A minibinder on a helical face of an iron-containing alcohol dehydrogenase

The surface that the binder covered was a largely helical face of an iron-containing alcohol dehydrogenase from Gammaproteobacteria, a stretch of nonpolar side chains bordered by polar and charged ones. Structures and outcomes alike were model predictions, and experiments might show different effects on binding.

The target sequence was: GYVHSMAHQLGGVYDLAHGLCNAILLAEVSHFNAKQVPERFVDIAKAMGIDTAAMTQEQAVNAALEAIDGLSAAVGTKQRLADLGVTEDKLAFMAQNALNDACSLTNPRKASLEEIVAIFKARM

The starting binder, of 68 residues, was: SFEEEDAKLTKAELRVVLADLHQRFVEAIIFLVPNARDEALADENARALRTFAKDYRRFMNVVKLLKQ

Predicted starting complex, target first:
Amino acid sequence: GYVHSMAHQLGGVYDLAHGLCNAILLAEVSHFNAKQVPERFVDIAKAMGIDTAAMTQEQAVNAALEAIDGLSAAVGTKQRLADLGVTEDKLAFMAQNALNDACSLTNPRKASLEEIVAIFKARM
Amino acid sequence: SFEEEDAKLTKAELRVVLADLHQRFVEAIIFLVPNARDEALADENARALRTFAKDYRRFMNVVKLLKQ
């Protein structure tokens, strides 16, 4: 999906570690995907041990997304792309290459170029 | 049990375990979200969810140990 295809670009352009890039991008890409496939985030909430029985779908999805948002904070690696040397002038280049990456074919919600740029910008 | 084994670790060792589990969550979510409803992967998805659930319980316990 887009986590991997975008992480490939950060690694290739800025020599950032793939696992770090995945971790930084996961939350924002998850927020993007949850608008198309909310039921898959309900499954994640249940696997996290969240009691979803009294929740609406929206509530369960938000609980999963909040937990995902908190993963980097719990390990002490809540980093911004700008602090790692990423610059806005290369975001469109990276976004186009990410969309051309084979890993993008499996993403459940299709993004425009502008939507991928916005995801990068949200993590700057 | 992982609770008993992790309780014997130093804080430095616990942070290594925590970082490993975090990477496993990132990869599990990256796998699960695109593939969750593909019937050809149903068994793999079910195993991935069970592994995620077990790893998440361990992660929460390690976080608790680091805060003692």
């Amino acid at each position: 999906g887009y986590v991997h295809s975008m992480a490939h670009q950060l690694g290739g352009v800025y020599d950032l570690a793939h696992g770090l890039c995945n971790a930084i991008l996961l939350a924002e890409v998850s927020h993007f995907n949850a608008k198309q496939v909310p039921e898959r985030f309900v499954d994640i909430a249940k696997a996290m041990g969240i009691d979803t029985a009294a929740m609406t779908q929206e509530q369960a999805v938000n609980a999963a997304l909040e937990a995902i948002d908190g993963l980097s904070a719990a390990v002490g690696t809540k980093q911004r792309l700008a602090d790692l040397g990423v610059t806005e002038d290369k975001l469109a280049f990276m976004a186009q290459n990410a969309l051309n990456d084979a890993c993008s074919l499996t993403n459940p919600r299709k993004a425009s170029l502008e939507e991928i740029v916005a995801i990068f910008k949200a993590r700057m | 049990s992982f609770e008993e084994e992790d309780a014997k670790l130093t804080k430095a060792e616990l942070r290594v375990v925590l970082a490993d589990l975090h990477q496993r969550f990132v990869e599990a979510i990256i796998f699960l979200v695109p593939n969750a409803r593909d019937e050809a992967l149903a068994d793999e998805n079910a195993r991935a969810l069970r592994t995620f659930a077990k790893d998440y319980r361990r992660f929460m316990n390690v976080v608790k140990l680091l805060k003692q």

The binder's second helix ran from the target's Val75 and Leu71, past Leu26, to Arg40 and Thr106. Its third helix covered the target's Ile44, Ala47, Met48 and Ala74. At each step a script made one or more swaps in the reference, the best design so far, which was replaced only when a variant outranked it.

The first step was p.Val16Glu, at a second-helix valine with no steady target contact. With this swap, the binder was predicted to hold the target about as firmly. The glutamate found no partner either, which probably explained why the added charge mattered little.

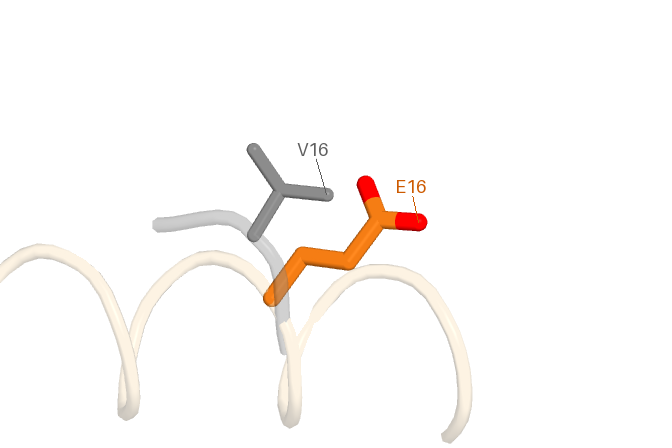
The binder's p.Val16Glu, with no target residue near enough to draw; close-ups show the old side chain in gray, the new in orange and target residues in blue. Only one of the repeated predictions is pictured each time, with dashes for its possible hydrogen bonds; some don't hold up in repeat predictions, and the text doesn't count them.

The swap p.Phe52Thr replaced a third-helix ring that lay against the target's Ile44, Ala47 and Met48. Following it, predicted binding was reduced. Threonine reached only Ala47, and the small, partly polar side chain probably left this nonpolar patch underfilled.

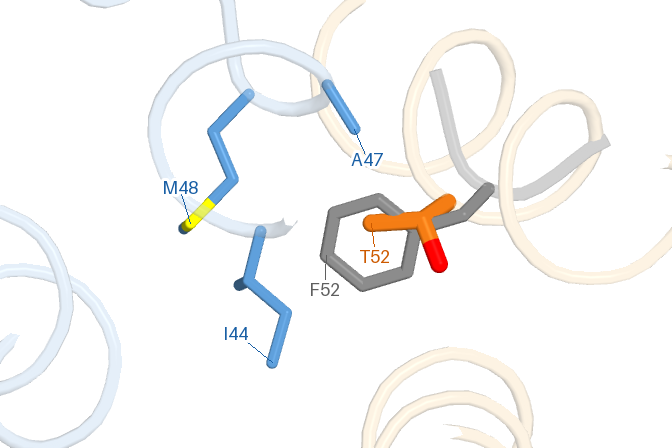
The swap p.Phe52Thr beside the target's Ile44, Ala47 and Met48.

Next door, p.Ala53Lys lengthened a residue that touched the target's Ala47. The computed outcome for engagement of the target was essentially no change. Lysine kept that contact, presumably with its charged tip free to reach solvent.

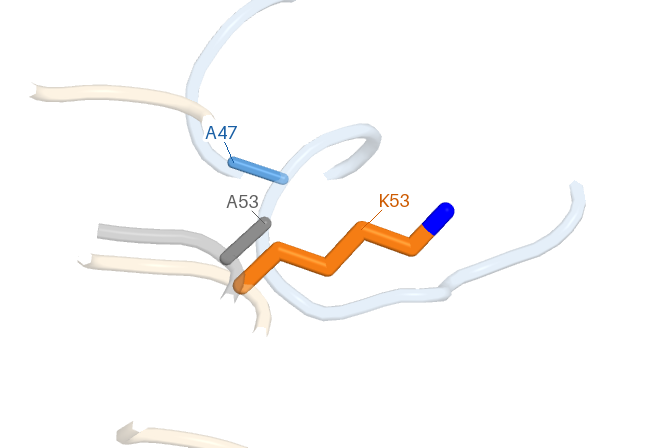
The swap p.Ala53Lys beside the target's Ala47.

One turn along, p.Tyr56Phe removed the hydroxyl from a ring resting on the target's Met48. This swap had a roughly neutral influence on modelled binding. Phenylalanine rested on Met48 too, so the hydroxyl appeared dispensable.

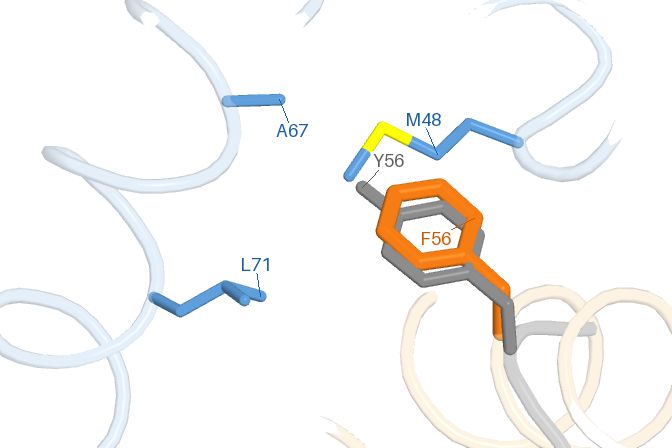
The swap p.Tyr56Phe near the target's Met48, Ala67 and Leu71.

Farther along the third helix, p.Phe59Gln replaced a ring that met the target's Leu71 and Ala74. With it, the binder was predicted to hold the target more firmly, and the variant became the reference. Glutamine touched only Leu71, but the binder's His22 gained a hydrogen bond to the target's Thr77, and its Phe25 reached the target's Met48. Although some packing was lost elsewhere, removing the ring may have let the helices settle more favorably.

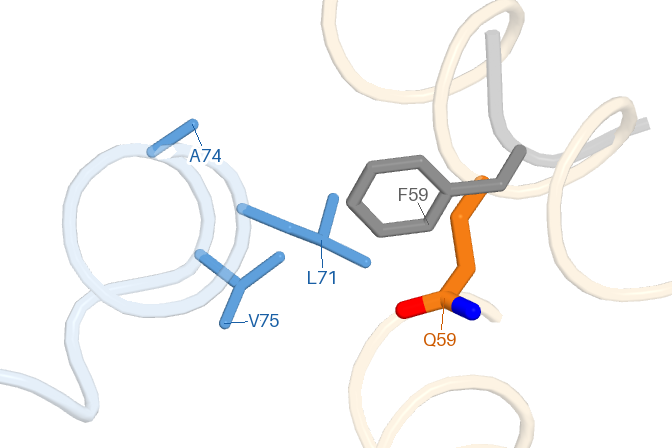
The swap p.Phe59Gln near the target's Leu71, Ala74 and Val75.

The swap p.Val63Ile enlarged a third-helix residue touching the target's Ala74. Following it, predicted binding was practically unaltered. Isoleucine made the same contact, and its extra carbon apparently added nothing.

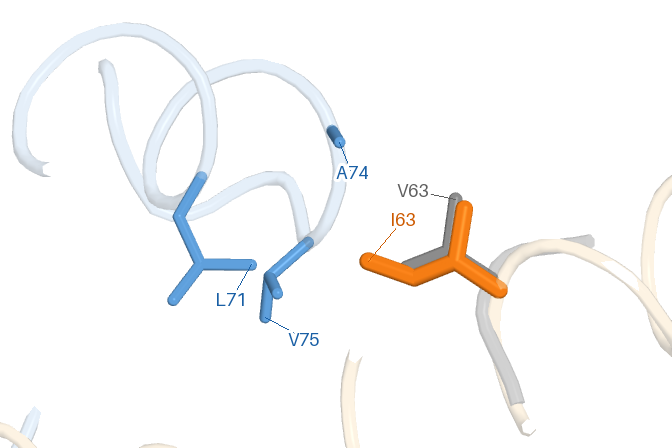
The swap p.Val63Ile near the target's Leu71, Ala74 and Val75.

In the second helix, p.Glu27His replaced a carboxylate that formed hydrogen bonds to the target's His4 and Asn22. The outcome for predicted engagement was little change. Histidine only grazed those residues, suggesting that the bonds were worth little, as is common where water competes for polar groups.

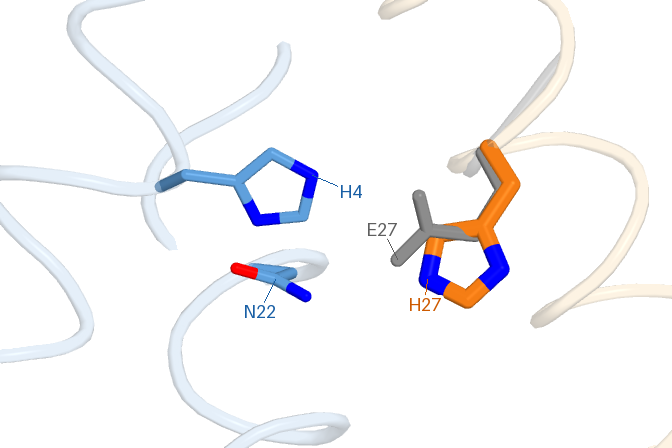
The swap p.Glu27His beside the target's His4 and Asn22.

The next step combined p.Arg37Gln and p.Tyr56Ser. The binder's loop arginine had lain against the target's Glu39 and formed a salt bridge with Asp43, while the tyrosine touched the target's Met48 and Leu71. Together the swaps were about neutral for modelled binding. Gln37 merely brushed the target's Glu39 and Arg40, and Ser56 retained Met48. Neither the salt bridge nor the ring seemed essential.

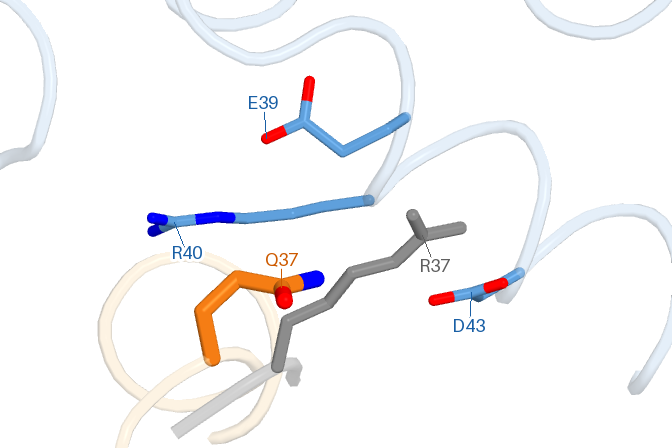
The swap p.Arg37Gln near the target's Glu39, Arg40 and Asp43.

The swaps p.Leu18Ile and p.Phe25Gln came together in the second helix, where the leucine touched the target's Val75 and the phenylalanine its Met48 and Leu71. With both, the binder was predicted to hold the target less firmly. Ile18 kept Val75, but Gln25 kept only Leu71, and the binder's residues 59 and 63 lost their contacts. A polar amide in nonpolar surroundings was a plausible cause, though neither swap was tested alone.

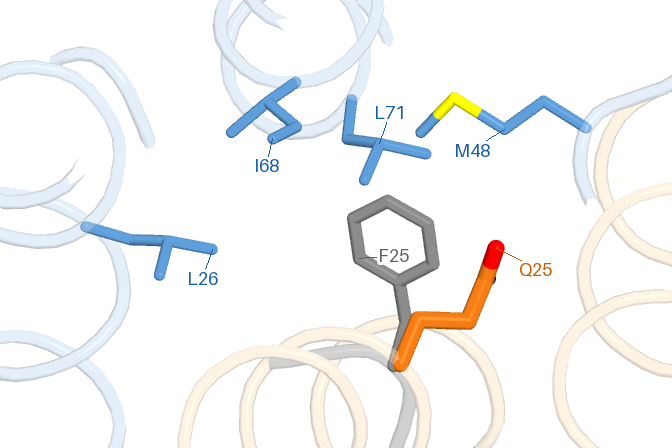
The swap p.Phe25Gln among the target's Leu26, Met48, Ile68 and Leu71.

Another step paired p.His22Tyr with p.Glu27Asp. The histidine had nestled against the target's Leu71, Val75 and Thr77, with a hydrogen bond to the threonine, while the glutamate bonded to the target's His4 and Asn22. Following these swaps, computed binding was much the same. Tyrosine preserved the histidine's contacts and added the target's Ser72, whereas the shorter aspartate had no steady partner. Either polar ring seemed to serve at position 22.

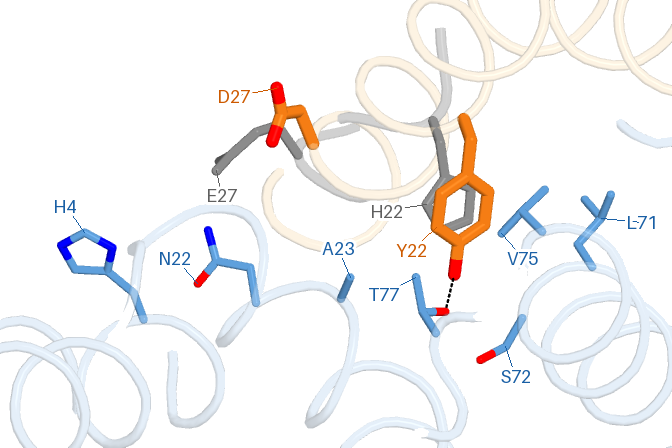
The swaps p.His22Tyr and p.Glu27Asp near the target's His4, Asn22, Ala23, Leu71, Ser72, Val75 and Thr77.

The swap p.Phe52Trp enlarged the ring on the target's Ile44, Ala47 and Met48. The outcome for predicted engagement was a large loss. Tryptophan kept Ile44 and Met48 but missed Ala47, and the binder's Phe25 lost the target's Met48. Taken with the threonine result, this suggested a site closely matched to phenylalanine in size and shape.

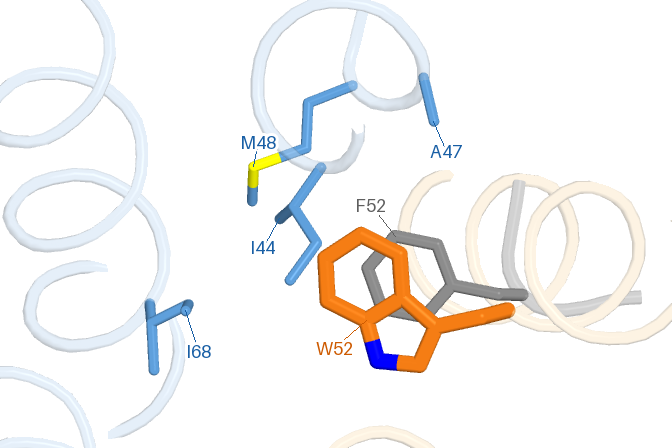
The swap p.Phe52Trp among the target's Ile44, Ala47, Met48 and Ile68.

Then p.Phe25Leu, at the ring touching the target's Met48 and Leu71, was combined with p.Val63Ile, beside its Ala74. The pair favored binding in the model, and both swaps entered the reference. Leu25 only skimmed Leu71, and Ile63 only skimmed Ala74. The binder's Leu32 gained packing and a backbone hydrogen bond with the target's Arg40, while hydrogen bonds from the binder's His22, Glu27 and Val33 lapsed. Because p.Val63Ile alone had been neutral, leucine was the likelier contributor, perhaps letting the helix reseat while staying nonpolar. The contacts themselves gave no clear explanation.

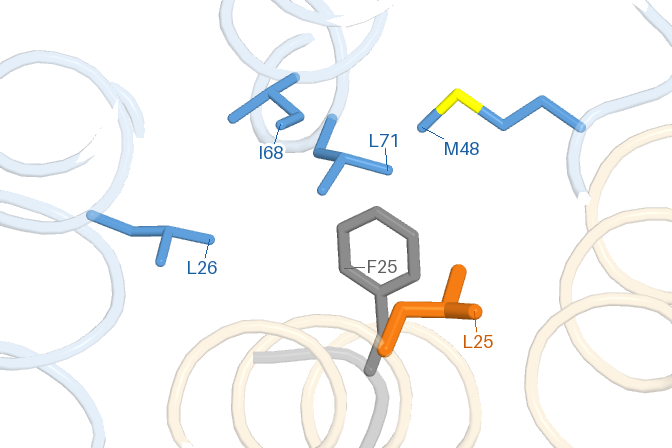
The swap p.Phe25Leu among the target's Leu26, Met48, Ile68 and Leu71.

The following step joined p.Ile29Phe and p.Arg37Gly. The second-helix isoleucine had sat against the target's Leu26, Ile44 and Ile68. The arginine now touched the target's Val37, bonded to the backbone of Gln36 and formed a salt bridge with Glu39. With these swaps, the binder was predicted to hold the target far less firmly. Phe29 added the target's Ser30 and Phe41 to its contacts, while Gly37 scarcely reached Arg40. The ring may have crowded the interface, or glycine may have loosened the loop, and the two effects could not be separated.

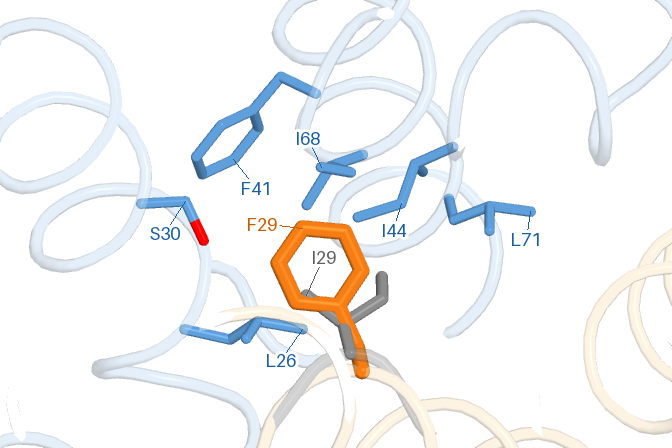
The swap p.Ile29Phe among the target's Leu26, Ser30, Phe41, Ile44, Ile68 and Leu71.

Near the end of the second helix, p.Pro34Asp replaced a proline resting on the target's Thr106. Following it, predicted binding was enhanced, and the variant became the reference. Aspartate kept Thr106 and formed a hydrogen bond to the backbone of the target's Gly1. The binder's His22 and Glu27 regained their bonds to the target's Thr77 and His4, and its Val33 reached the target's Pro108. A short hydrogen-bond acceptor probably suited the exposed backbone here.

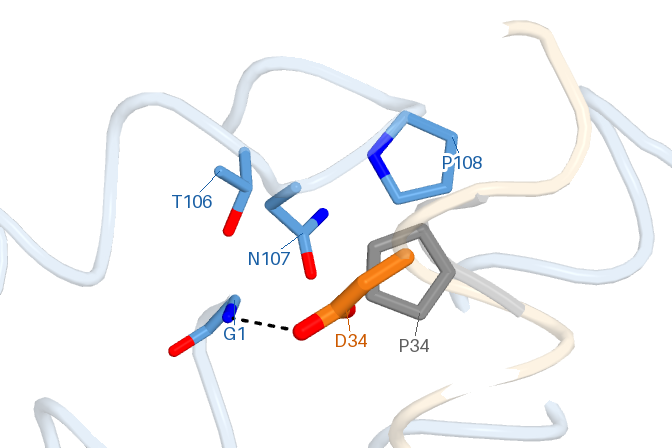
The swap p.Pro34Asp near the target's Gly1, Thr106, Asn107 and Pro108.

The swap p.Asp34Tyr then replaced that aspartate, with its hold on the target's Gly1 and Thr106. The computed outcome for engagement was a loss. Tyrosine made only glancing contact with the target's Arg40 and Thr106, and the bond to Gly1 vanished, consistent with a preference for a compact acceptor.

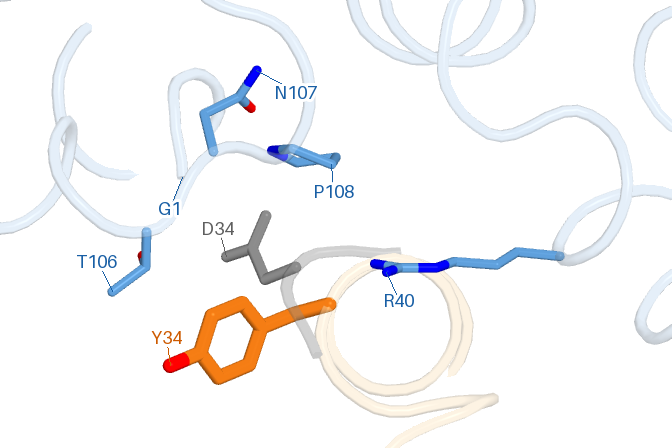
The swap p.Asp34Tyr near the target's Gly1, Arg40, Thr106, Asn107 and Pro108.

The neighboring swap p.Asn35Ala shortened a residue that hardly reached the target's Arg40. It disfavored binding in the model. Alanine gained a backbone-to-backbone hydrogen bond with the target's Thr106, but the binder's His22, Leu32 and Ala36 each lost an interaction. Asparagine may have helped shape the end of the helix, a role its own contacts would not reveal.

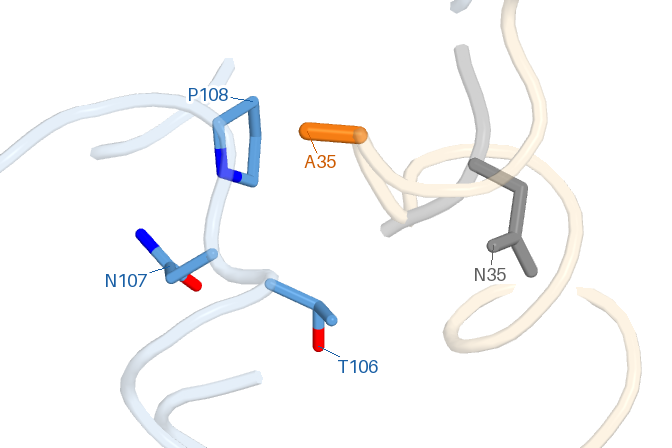
The swap p.Asn35Ala near the target's Thr106, Asn107 and Pro108.

In the third helix, p.Leu49Lys changed a leucine touching the target's Asp43, and p.Phe52Tyr added a hydroxyl to the ring on its Ile44, Ala47 and Met48. With both, the binder was predicted to hold the target much less firmly. Lys49 formed a salt bridge with Asp43 and Tyr52 kept the ring's contacts, but the binder's Leu32 let go of the target's Arg40. Burying a hydroxyl may have been costly, although the lysine could also have been responsible.

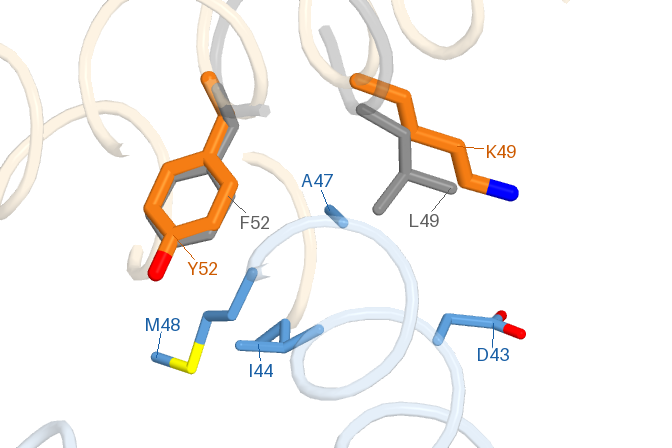
The swaps p.Phe52Tyr and p.Leu49Lys near the target's Asp43, Ile44, Ala47 and Met48.

The swap p.Ile30Val trimmed a second-helix residue lying against the target's Val3, His4 and Asn22. Following it, predicted binding was about the same, and the reference stood. Valine retained only Val3, so the longer reach of isoleucine seemed to matter little.

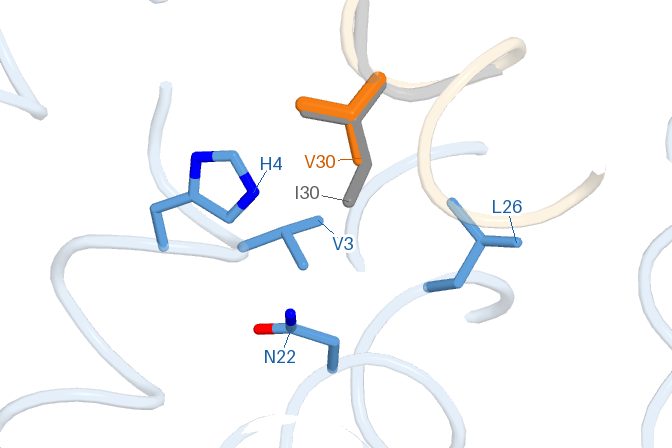
The swap p.Ile30Val near the target's Val3, His4, Asn22 and Leu26.

The best design overall carried p.Phe25Leu, p.Pro34Asp, p.Phe59Gln and p.Val63Ile. Its predicted binding was far better than that of the starting binder, and its interface was modelled with confidence.

Its sequence was: SFEEEDAKLTKAELRVVLADLHQRLVEAIIFLVDNARDEALADENARALRTFAKDYRRQMNVIKLLKQ

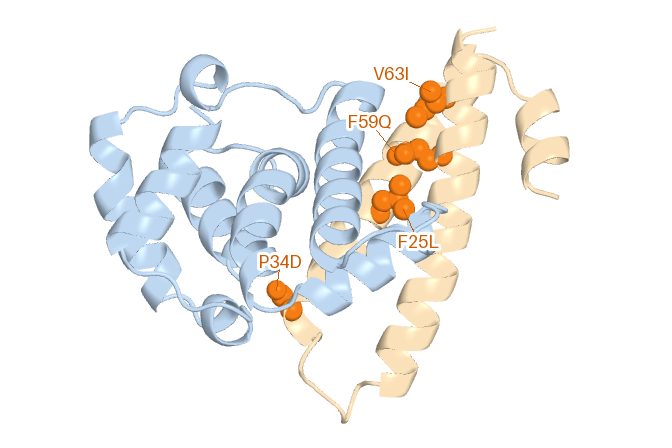
The whole final complex, with the target in pale blue, the binder in pale orange and side chains that differ from the start as orange spheres.

The predictions favored a nonpolar center that fitted without excess bulk. The binder's Phe52, on the target's Ile44, Ala47 and Met48, was preferred to both a smaller and a larger residue. The binder's Val26 and Ile29 covered the target's Leu26, although neither was varied alone. Near the target's Leu71, the model favored glutamine over phenylalanine at binder position 59 and, probably, leucine at 25, while histidine or tyrosine at 22 could pack there and bond to the target's Thr77.

At the other end, the predictions favored aspartate at binder position 34, facing the target's Gly1 backbone, and retention of the binder's Asn35. Positions 16, 27, 30, 53, 56 and 63 tolerated the swaps tried. The model disfavored threonine or tryptophan at 52, tyrosine at 34 and alanine at 35, as well as the pairs Ile18 with Gln25, Phe29 with Gly37, and Lys49 with Tyr52. Added contacts or a new salt bridge did not by themselves improve predicted binding.